A cysteine in an exposed loop marks this site on a glutaredoxin family protein from Psychrobacter. Nearby, a helix presents a glutamate and two methionines. The binder is a nanobody. All structures and binding outcomes here are computed, not measured.

Target sequence: MHNDNSIKTLRNRVVAARPDLGNIENIDQWWLLGTTGCHLCDVATQLLTQFQAVQPITYQYVDIADFDESLMMEFATSIPVLLTKTQRLDYPFSVMDLQQLLAS

Starting nanobody: QVQLVETGGGLVQPGGSLKLSCAASGSLSGFNFIGWYRQAPGKQRELVATMRRNGRARSEDSVKGRFTISRDNAKNTVYLQMNSLKPEDTAVYYCNAIRYSEERDTYWGQGTQVTVSS

Predicted structure:
């Protein structure tokens, strides 16, 4: 698990590429980082949609193709990646991992 | 499994040019991201240029205007054209390719040395 300063820096880089994610309606959402044509990203989306049906979370899909090349390639080796205000979770992750993420 | 092999490195004078090749043992057409990285002694590996699946190519600011990534689909080969070479370009250059199938497939070549010195 990455430390809080590392996550804050990473989130700032994401917002620089996608300023809308810094808005009040988006900043507290979970961000699922992925890209088009990523089967594992589709599996992760399905898991989050199922989790959202029974737990009080919201998430937004964030396409890393919207990032600058350096940031895009940093995530390209790790997506799907779930990024929250304070934590990062790299796939694979389970319902148990999502429950722990929600409780923190 | 795909293997990547870089060739074309060597010793070159400042201001010179080199063209690196990254030959793949299989088709590159399905890869989402292809990149060139370099690593100088004692430094972290850094991104130099990228190519996306749709053919969009970009070079990083440190080499913009001097290095160009390209691809030949018929030969399953990616290139890095390096012009106006400087001593700070001295590094081992690596080819990287990433594909998302049922798993995340990441491939790296073993690298080719580029030395820019008089």
């Amino acid at each position: 698990m990455h430390n809080d300063n590392s996550i804050k820096t990473l989130r700032n880089r994401v917002v620089a590429a996608r300023p809308d994610l810094g808005n009040i309606e988006n900043i507290d959402q979970w961000w699922l980082l992925g890209t088009t044509g990523c089967h594992l990203c589709d599996v992760a989306t399905q898991l989050l949609t199922q989790f959202q049906a029974v737990q009080p979370i919201t998430y937004q899909y964030v396409d890393i193709a919207d990032f600058d090349e350096s940031l895009m390639m940093e995530f390209a080796t790790s997506i799907p990646v779930l990024l929250t205000k304070t934590q990062r979770l790299d796939y694979p992750f389970s319902v148990m991992d999502l429950q722990q993420l929600l409780a923190s | 499994q795909v293997q990547l092999v870089e060739t074309g490195g060597g010793l070159v004078q400042p201001g010179g040019s080199l063209k690196l090749s990254c030959a793949a043992s299989g088709s590159l057409s399905g890869f989402n991201f292809i990149g060139w990285y370099r690593q100088a002694p004692g430094k972290q590996r850094e991104l130099v240029a990228t190519m996306r699946r749709n053919g969009r190519a970009r070079s990083e600011d440190s080499v913009k205007g001097r290095f160009t990534i390209s691809r030949d689909n018929a030969k399953n080969t990616v290139y890095l054209q390096m012009n106006s070479l400087k001593p700070e370009d001295t590094a081992v250059y690596y080819c990287n390719a990433i594909r998302y199938s049922e798993e995340r497939d990441t491939y790296w070549g073993q690298g080719t040395q580029v030395t820019v010195s008089s």

Numbering runs sequentially along each chain and follows no antibody scheme. Every edit is to the binder.

## Variant 1: Y100W

Q: In CDR3, binder Y100 rests against target T35, C38 and I79 and hydrogen-bonds to the A76 backbone. Would Y100W be worth keeping?

A: No, predicted binding declines sharply. No reliable pose emerges, perhaps because this design cannot accommodate the larger ring.

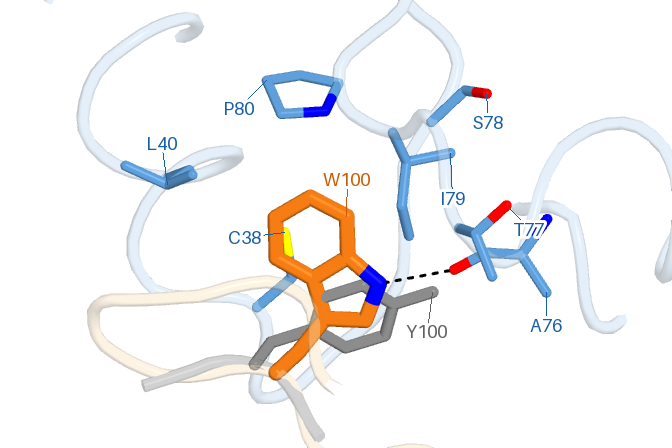
Y100W, with the old side chain gray, the new one orange and target residues, including C38, A76 and I79, blue. Each close-up shows one of several predicted models, with close polar atoms joined by dashes; the text goes by what most predictions agree on, which may be fewer bonds.

## Variant 2: R58Y+Y100R

Q: Binder R58, in CDR2, touches target E69, while binder Y100 lies against target C38. Does R58Y+Y100R hold on any differently?

A: Yes, its modelled hold weakens. Y58 still meets E69, but R100 hydrogen-bonds to the target backbone at T77 and I79 instead of A76. Binder F33, L47 and T50 lose target M73, which may explain the decline.

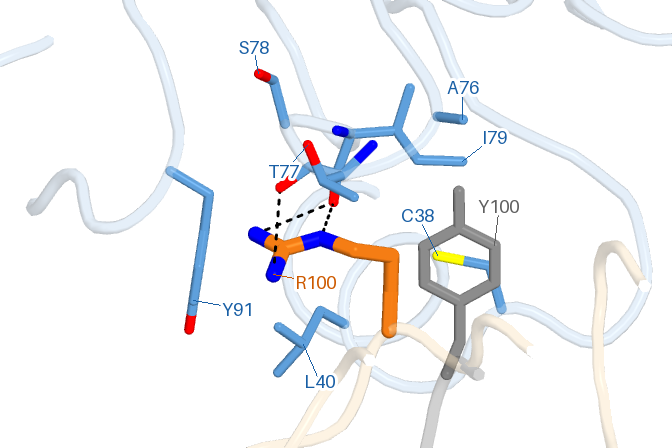
Y100R beside target C38, L40, T77 and I79.

## Variant 3: F33A

Q: Binder F33, in CDR1, nestles among target T35, I64, M72, M73 and A76. Is F33A better, worse or a tie?

A: Far worse in the prediction, with no dependable pose. Alanine is probably too small to cover this largely hydrophobic patch.

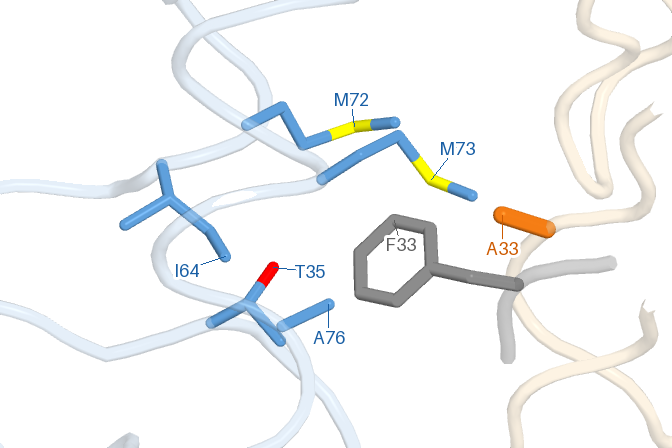
F33A beside target I64, M72 and M73.

## Variant 4: T50I

Q: Binder T50, in CDR2, meets target E69 and M73. Does T50I gain affinity?

A: No, predicted affinity falls, and the binder's placement becomes uncertain. Isoleucine may be too bulky or nonpolar next to the glutamate.

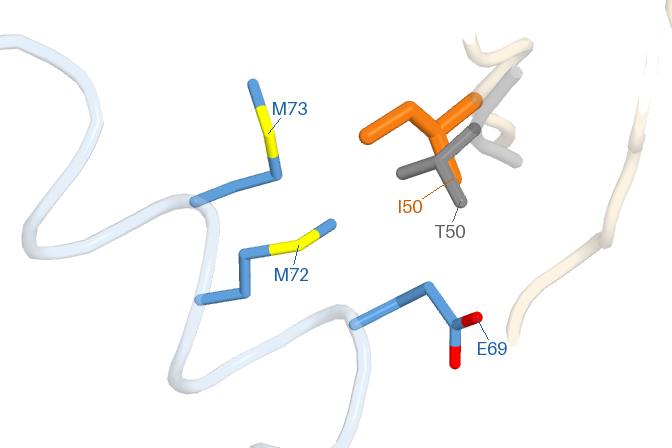
T50I beside target E69, M72 and M73.

## Variant 5: F33Y+I98S

Q: Binder F33 covers the target's methionine pair, and I98 in CDR3 touches target A76. What happens with F33Y+I98S?

A: Predicted binding drops steeply, leaving no convincing pose. Both edits add polarity at hydrophobic contacts, and either could be responsible. The start remains the running best.

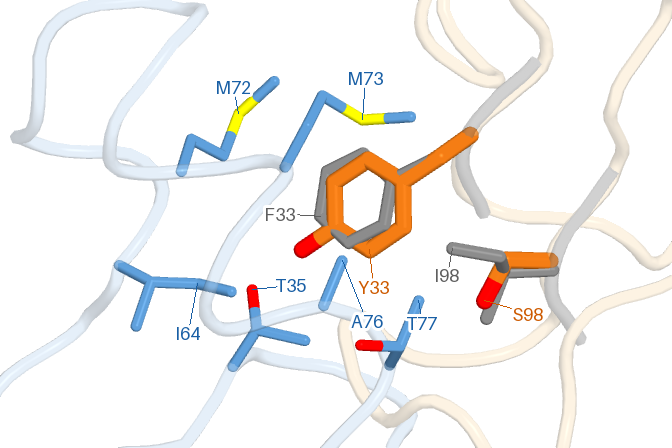
F33Y+I98S laid onto the earlier pose, near target M72, M73 and A76.

## Variant 6: F33W+R58W

Q: Binder F33 sits on the methionine patch, and binder R58 against target E69. What verdict describes the predicted effect of F33W+R58W?

A: Improvement. Both tryptophans keep their predecessors' contacts. Binder R52 gains a hydrogen bond to the target F67 backbone, while binder L47 leaves E69. The new bond may help, though neither edit can be credited alone. This becomes the running best.

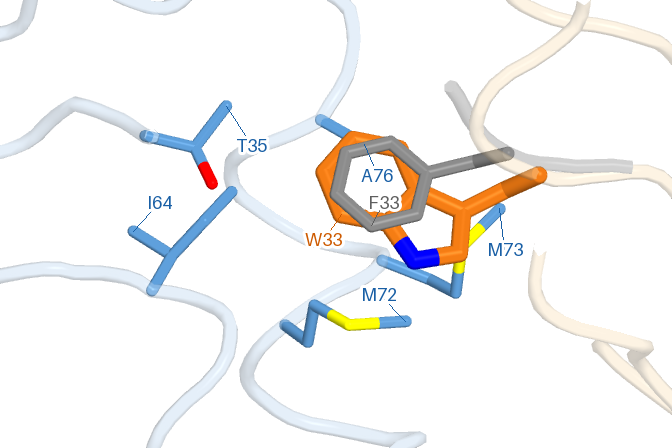
F33W beside target T35, I64, M72 and M73.

## Variant 7: L28I+W33I

Q: In CDR1, binder L28 has no lasting target contact, while W33 touches target T35, I64, M72, M73 and A76. Would L28I+W33I be worth keeping?

A: Yes, predicted binding improves, and both edits carry forward. I28 makes no steady contact, I33 keeps only M72 and M73, and binder T50 loses target E69. These contacts do not explain the gain, but position 33 evidently need not be aromatic.

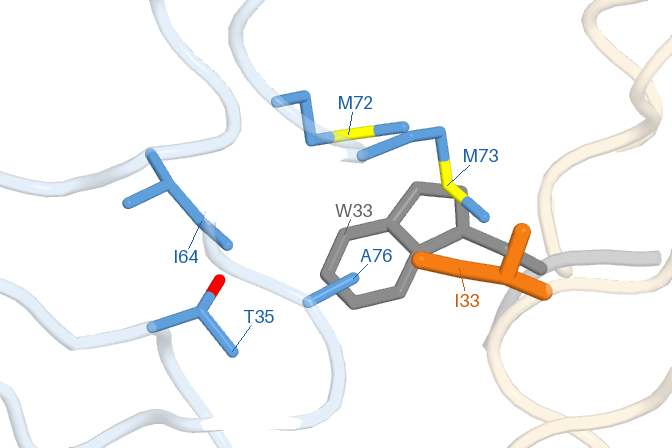
W33I beside target M72 and M73.

## Variant 8: T106V

Q: Binder T106, in CDR3, leans on target T77. Does T106V change the binder's hold?

A: Yes, it is predicted to hold better and becomes the running best. Valine keeps the contact. Replacing a hydroxyl with a methyl preserves the shape and may make burial less costly.

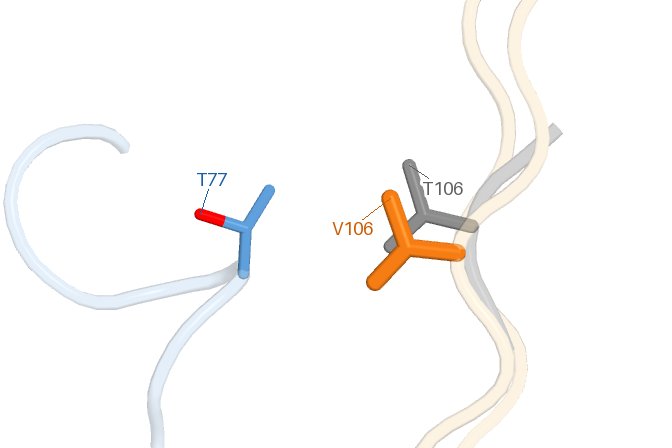
T106V beside target T77.

## Variant 9: I98T

Q: Binder I98 now lies against target A76 and T77. Is I98T better, worse or a tie?

A: Worse, as modelled. Threonine only grazes both residues, suggesting that the smaller, polar side chain gives up useful packing.

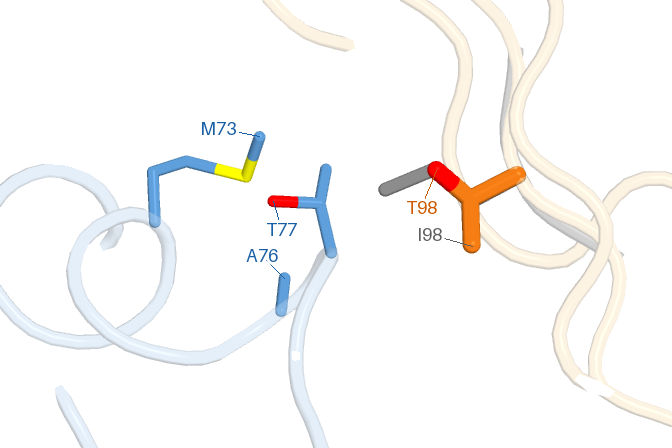
I98T beside target A76 and T77.

## Variant 10: E102Y

Q: Binder E102, in CDR3, just brushes target H39 and L40. Does E102Y gain affinity?

A: No, predicted affinity is about the same, so the edit is not kept. Tyrosine settles against H39, but this contact apparently adds little.

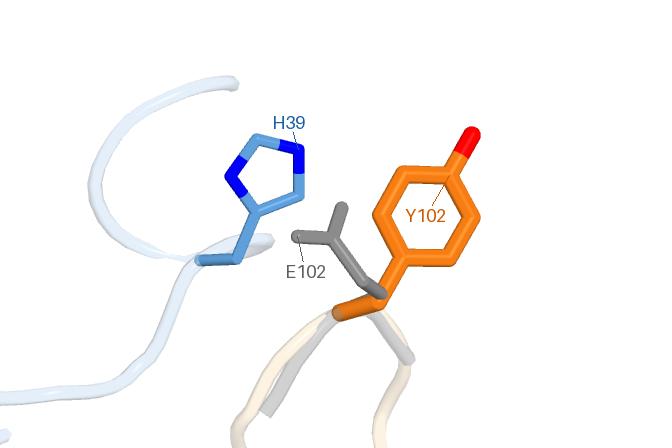
E102Y beside target H39.

## Variant 11: Y100W

Q: Binder Y100 retains its original contacts and now shares a backbone-to-backbone hydrogen bond with target H39. What happens with Y100W here?

A: Predicted binding stays put, and tyrosine is retained. Tryptophan keeps those contacts and adds packing against target I64 and A76, while binder R104 bonds to the target Y91 backbone. The same edit was very costly earlier, so its effect seems to depend on the surrounding design.

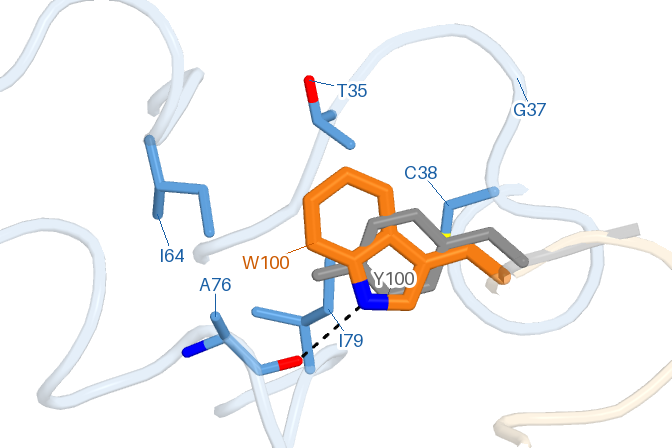
Y100W beside target C38, I64, A76 and I79.

## Variant 12: R52Y+E103Y

Q: Binder R52, in CDR2, forms a salt bridge with target E69, bonds to the A65 and F67 backbones and touches M72. Binder E103, in CDR3, skims target L40. What is predicted for R52Y+E103Y?

A: Decline, and a large one. Y52 keeps M72 and hydrogen-bonds to E69, Y103 still skims L40, and binder Y37 gains target M73. Losing arginine's salt bridge and backbone bonds is the likelier cause, though the edits are not separated.

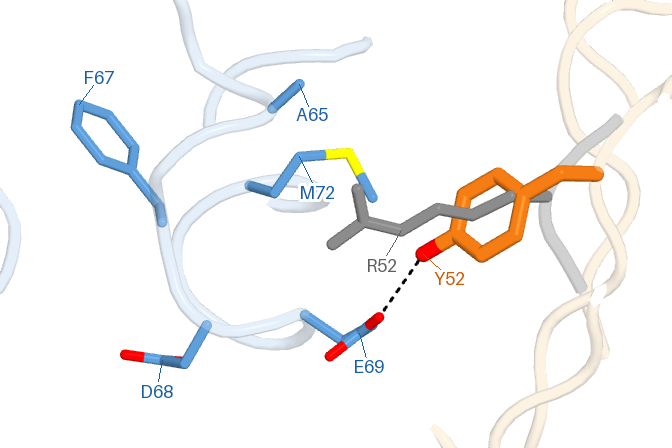
R52Y beside target A65, F67 and E69.

## Variant 13: Y100S+R104T

Q: Binder Y100 lies against target T35, C38 and I79, and R104 in CDR3 hydrogen-bonds to the target backbone at T77, S78 and I79. Would Y100S+R104T be worth keeping?

A: No, computed binding falls heavily, with no trustworthy pose. The short replacements probably cannot reach the same partners.

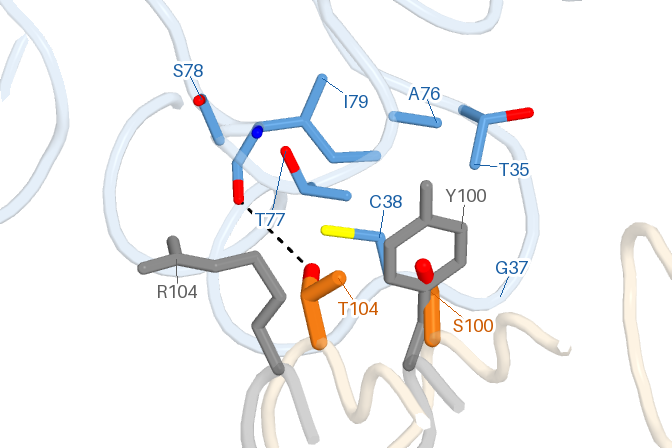
Y100S+R104T beside target C38 and A76 through I79.

## Variant 14: R56K

Q: Binder R56, in CDR2, forms a salt bridge with target E69. Does R56K hold on any differently?

A: Not really; the predicted hold is similar, and arginine stays. Lysine preserves the bridge, suggesting that either positive side chain serves.

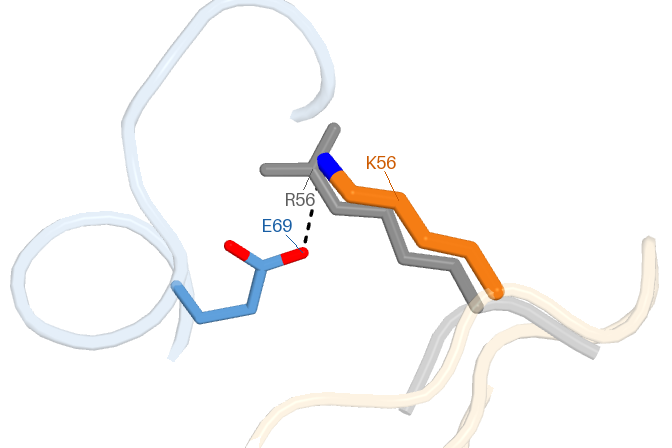
R56K beside target E69.

## Variant 15: I98H

Q: Binder I98 contacts target A76 and T77. Is I98H better, worse or a tie?

A: Far worse, by prediction. The binder adopts a different pose, with histidine hydrogen-bonding to target S94 and touching M96. The polar ring may fit the original spot poorly.

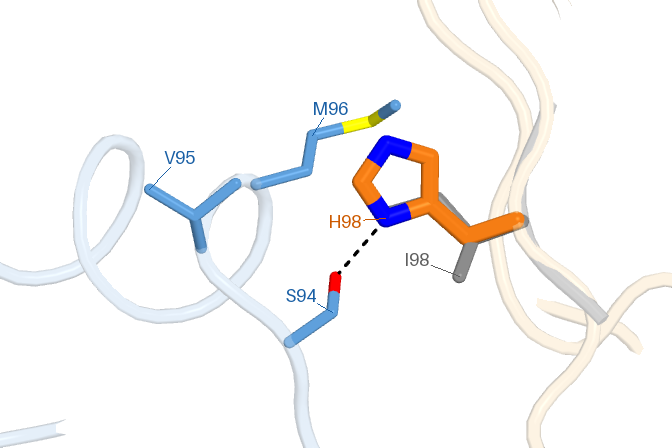
I98H near target S94, V95 and M96, with the old binder laid onto the new pose.

## Variant 16: N32D

Q: Binder N32, in CDR1, makes no consistent target contact. Does N32D gain affinity?

A: Yes, predicted affinity improves, making this the running best. Aspartate has no steady partner either, so the contacts leave the gain unexplained.

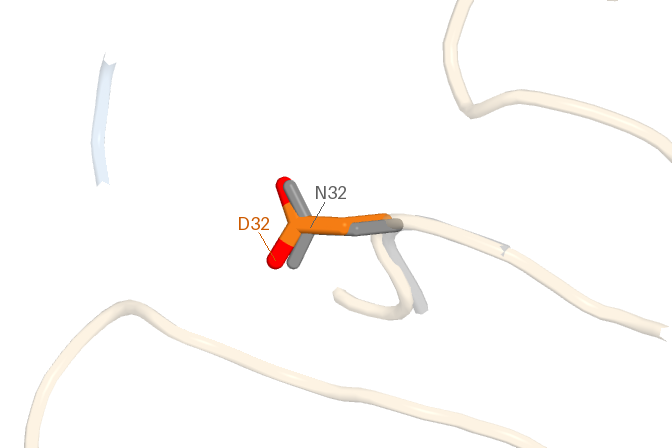
N32D, with no target residue close enough to draw.

## Variant 17: I98L+R104S

Q: Binder I98 touches target A76 and T77, while binder R104 bonds along the target backbone from T77 to I79. What happens with I98L+R104S?

A: Binding is expected to go down, so neither edit is kept. Leucine preserves the packing, but serine loses the hydrogen bonds and scarcely reaches target L40 and I79. That points to R104S without clearing I98L.

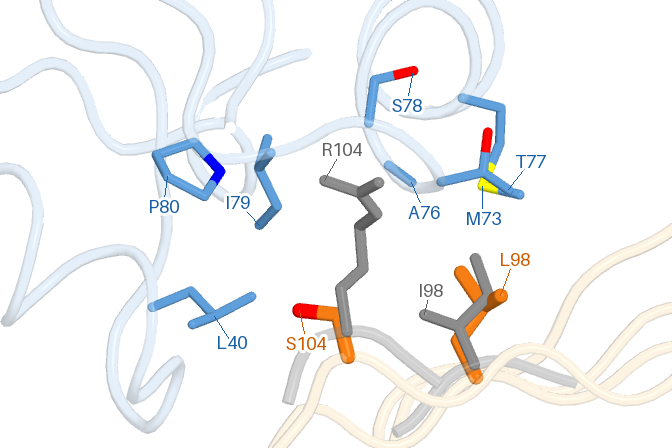
I98L+R104S beside target L40 and A76 through I79.

## The overall best

Variant 16 is the overall best, with far better predicted binding than the start. It carries L28I+N32D+F33I+R58W+T106V.

Final sequence: QVQLVETGGGLVQPGGSLKLSCAASGSISGFDIIGWYRQAPGKQRELVATMRRNGRAWSEDSVKGRFTISRDNAKNTVYLQMNSLKPEDTAVYYCNAIRYSEERDVYWGQGTQVTVSS

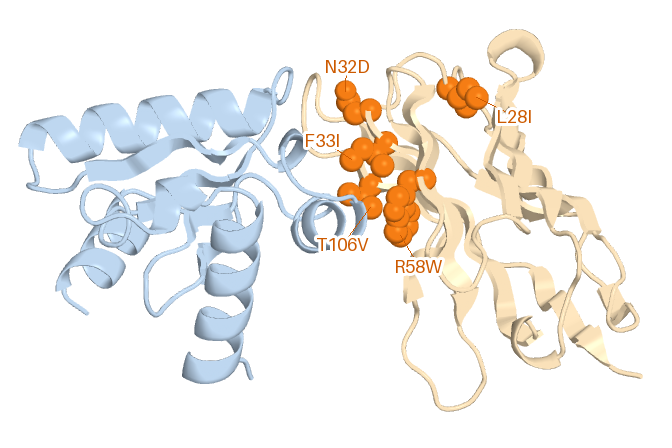
The final complex, with the target pale blue, the binder pale orange and side chains that differ from the start as orange spheres.

## What this target wants

The predictions favor hydrophobic packing flanked by long hydrogen-bond donors. Binder I33, L47 and T50 cover the target's M72 and M73 patch, while binder I98 and V106 cover target A76 and T77. Position 33 suits a substantial hydrophobic side chain, 98 suits isoleucine, and 106 prefers valine to threonine.

Around target E69, the favored design has arginine at binder 52, a positive charge at 56 and tryptophan at 58. In CDR3, an aromatic hydrogen-bond donor at 100 lies against target C38, and arginine at binder 104 reaches the target backbone from T77 to I79. Aspartate at binder 32 is favored for unclear reasons.

The predictions argue against alanine at binder 33, isoleucine at 50, polar residues at 98, and combinations that remove R52 or R104. Extra contacts alone, as with E102Y, need not improve predicted binding.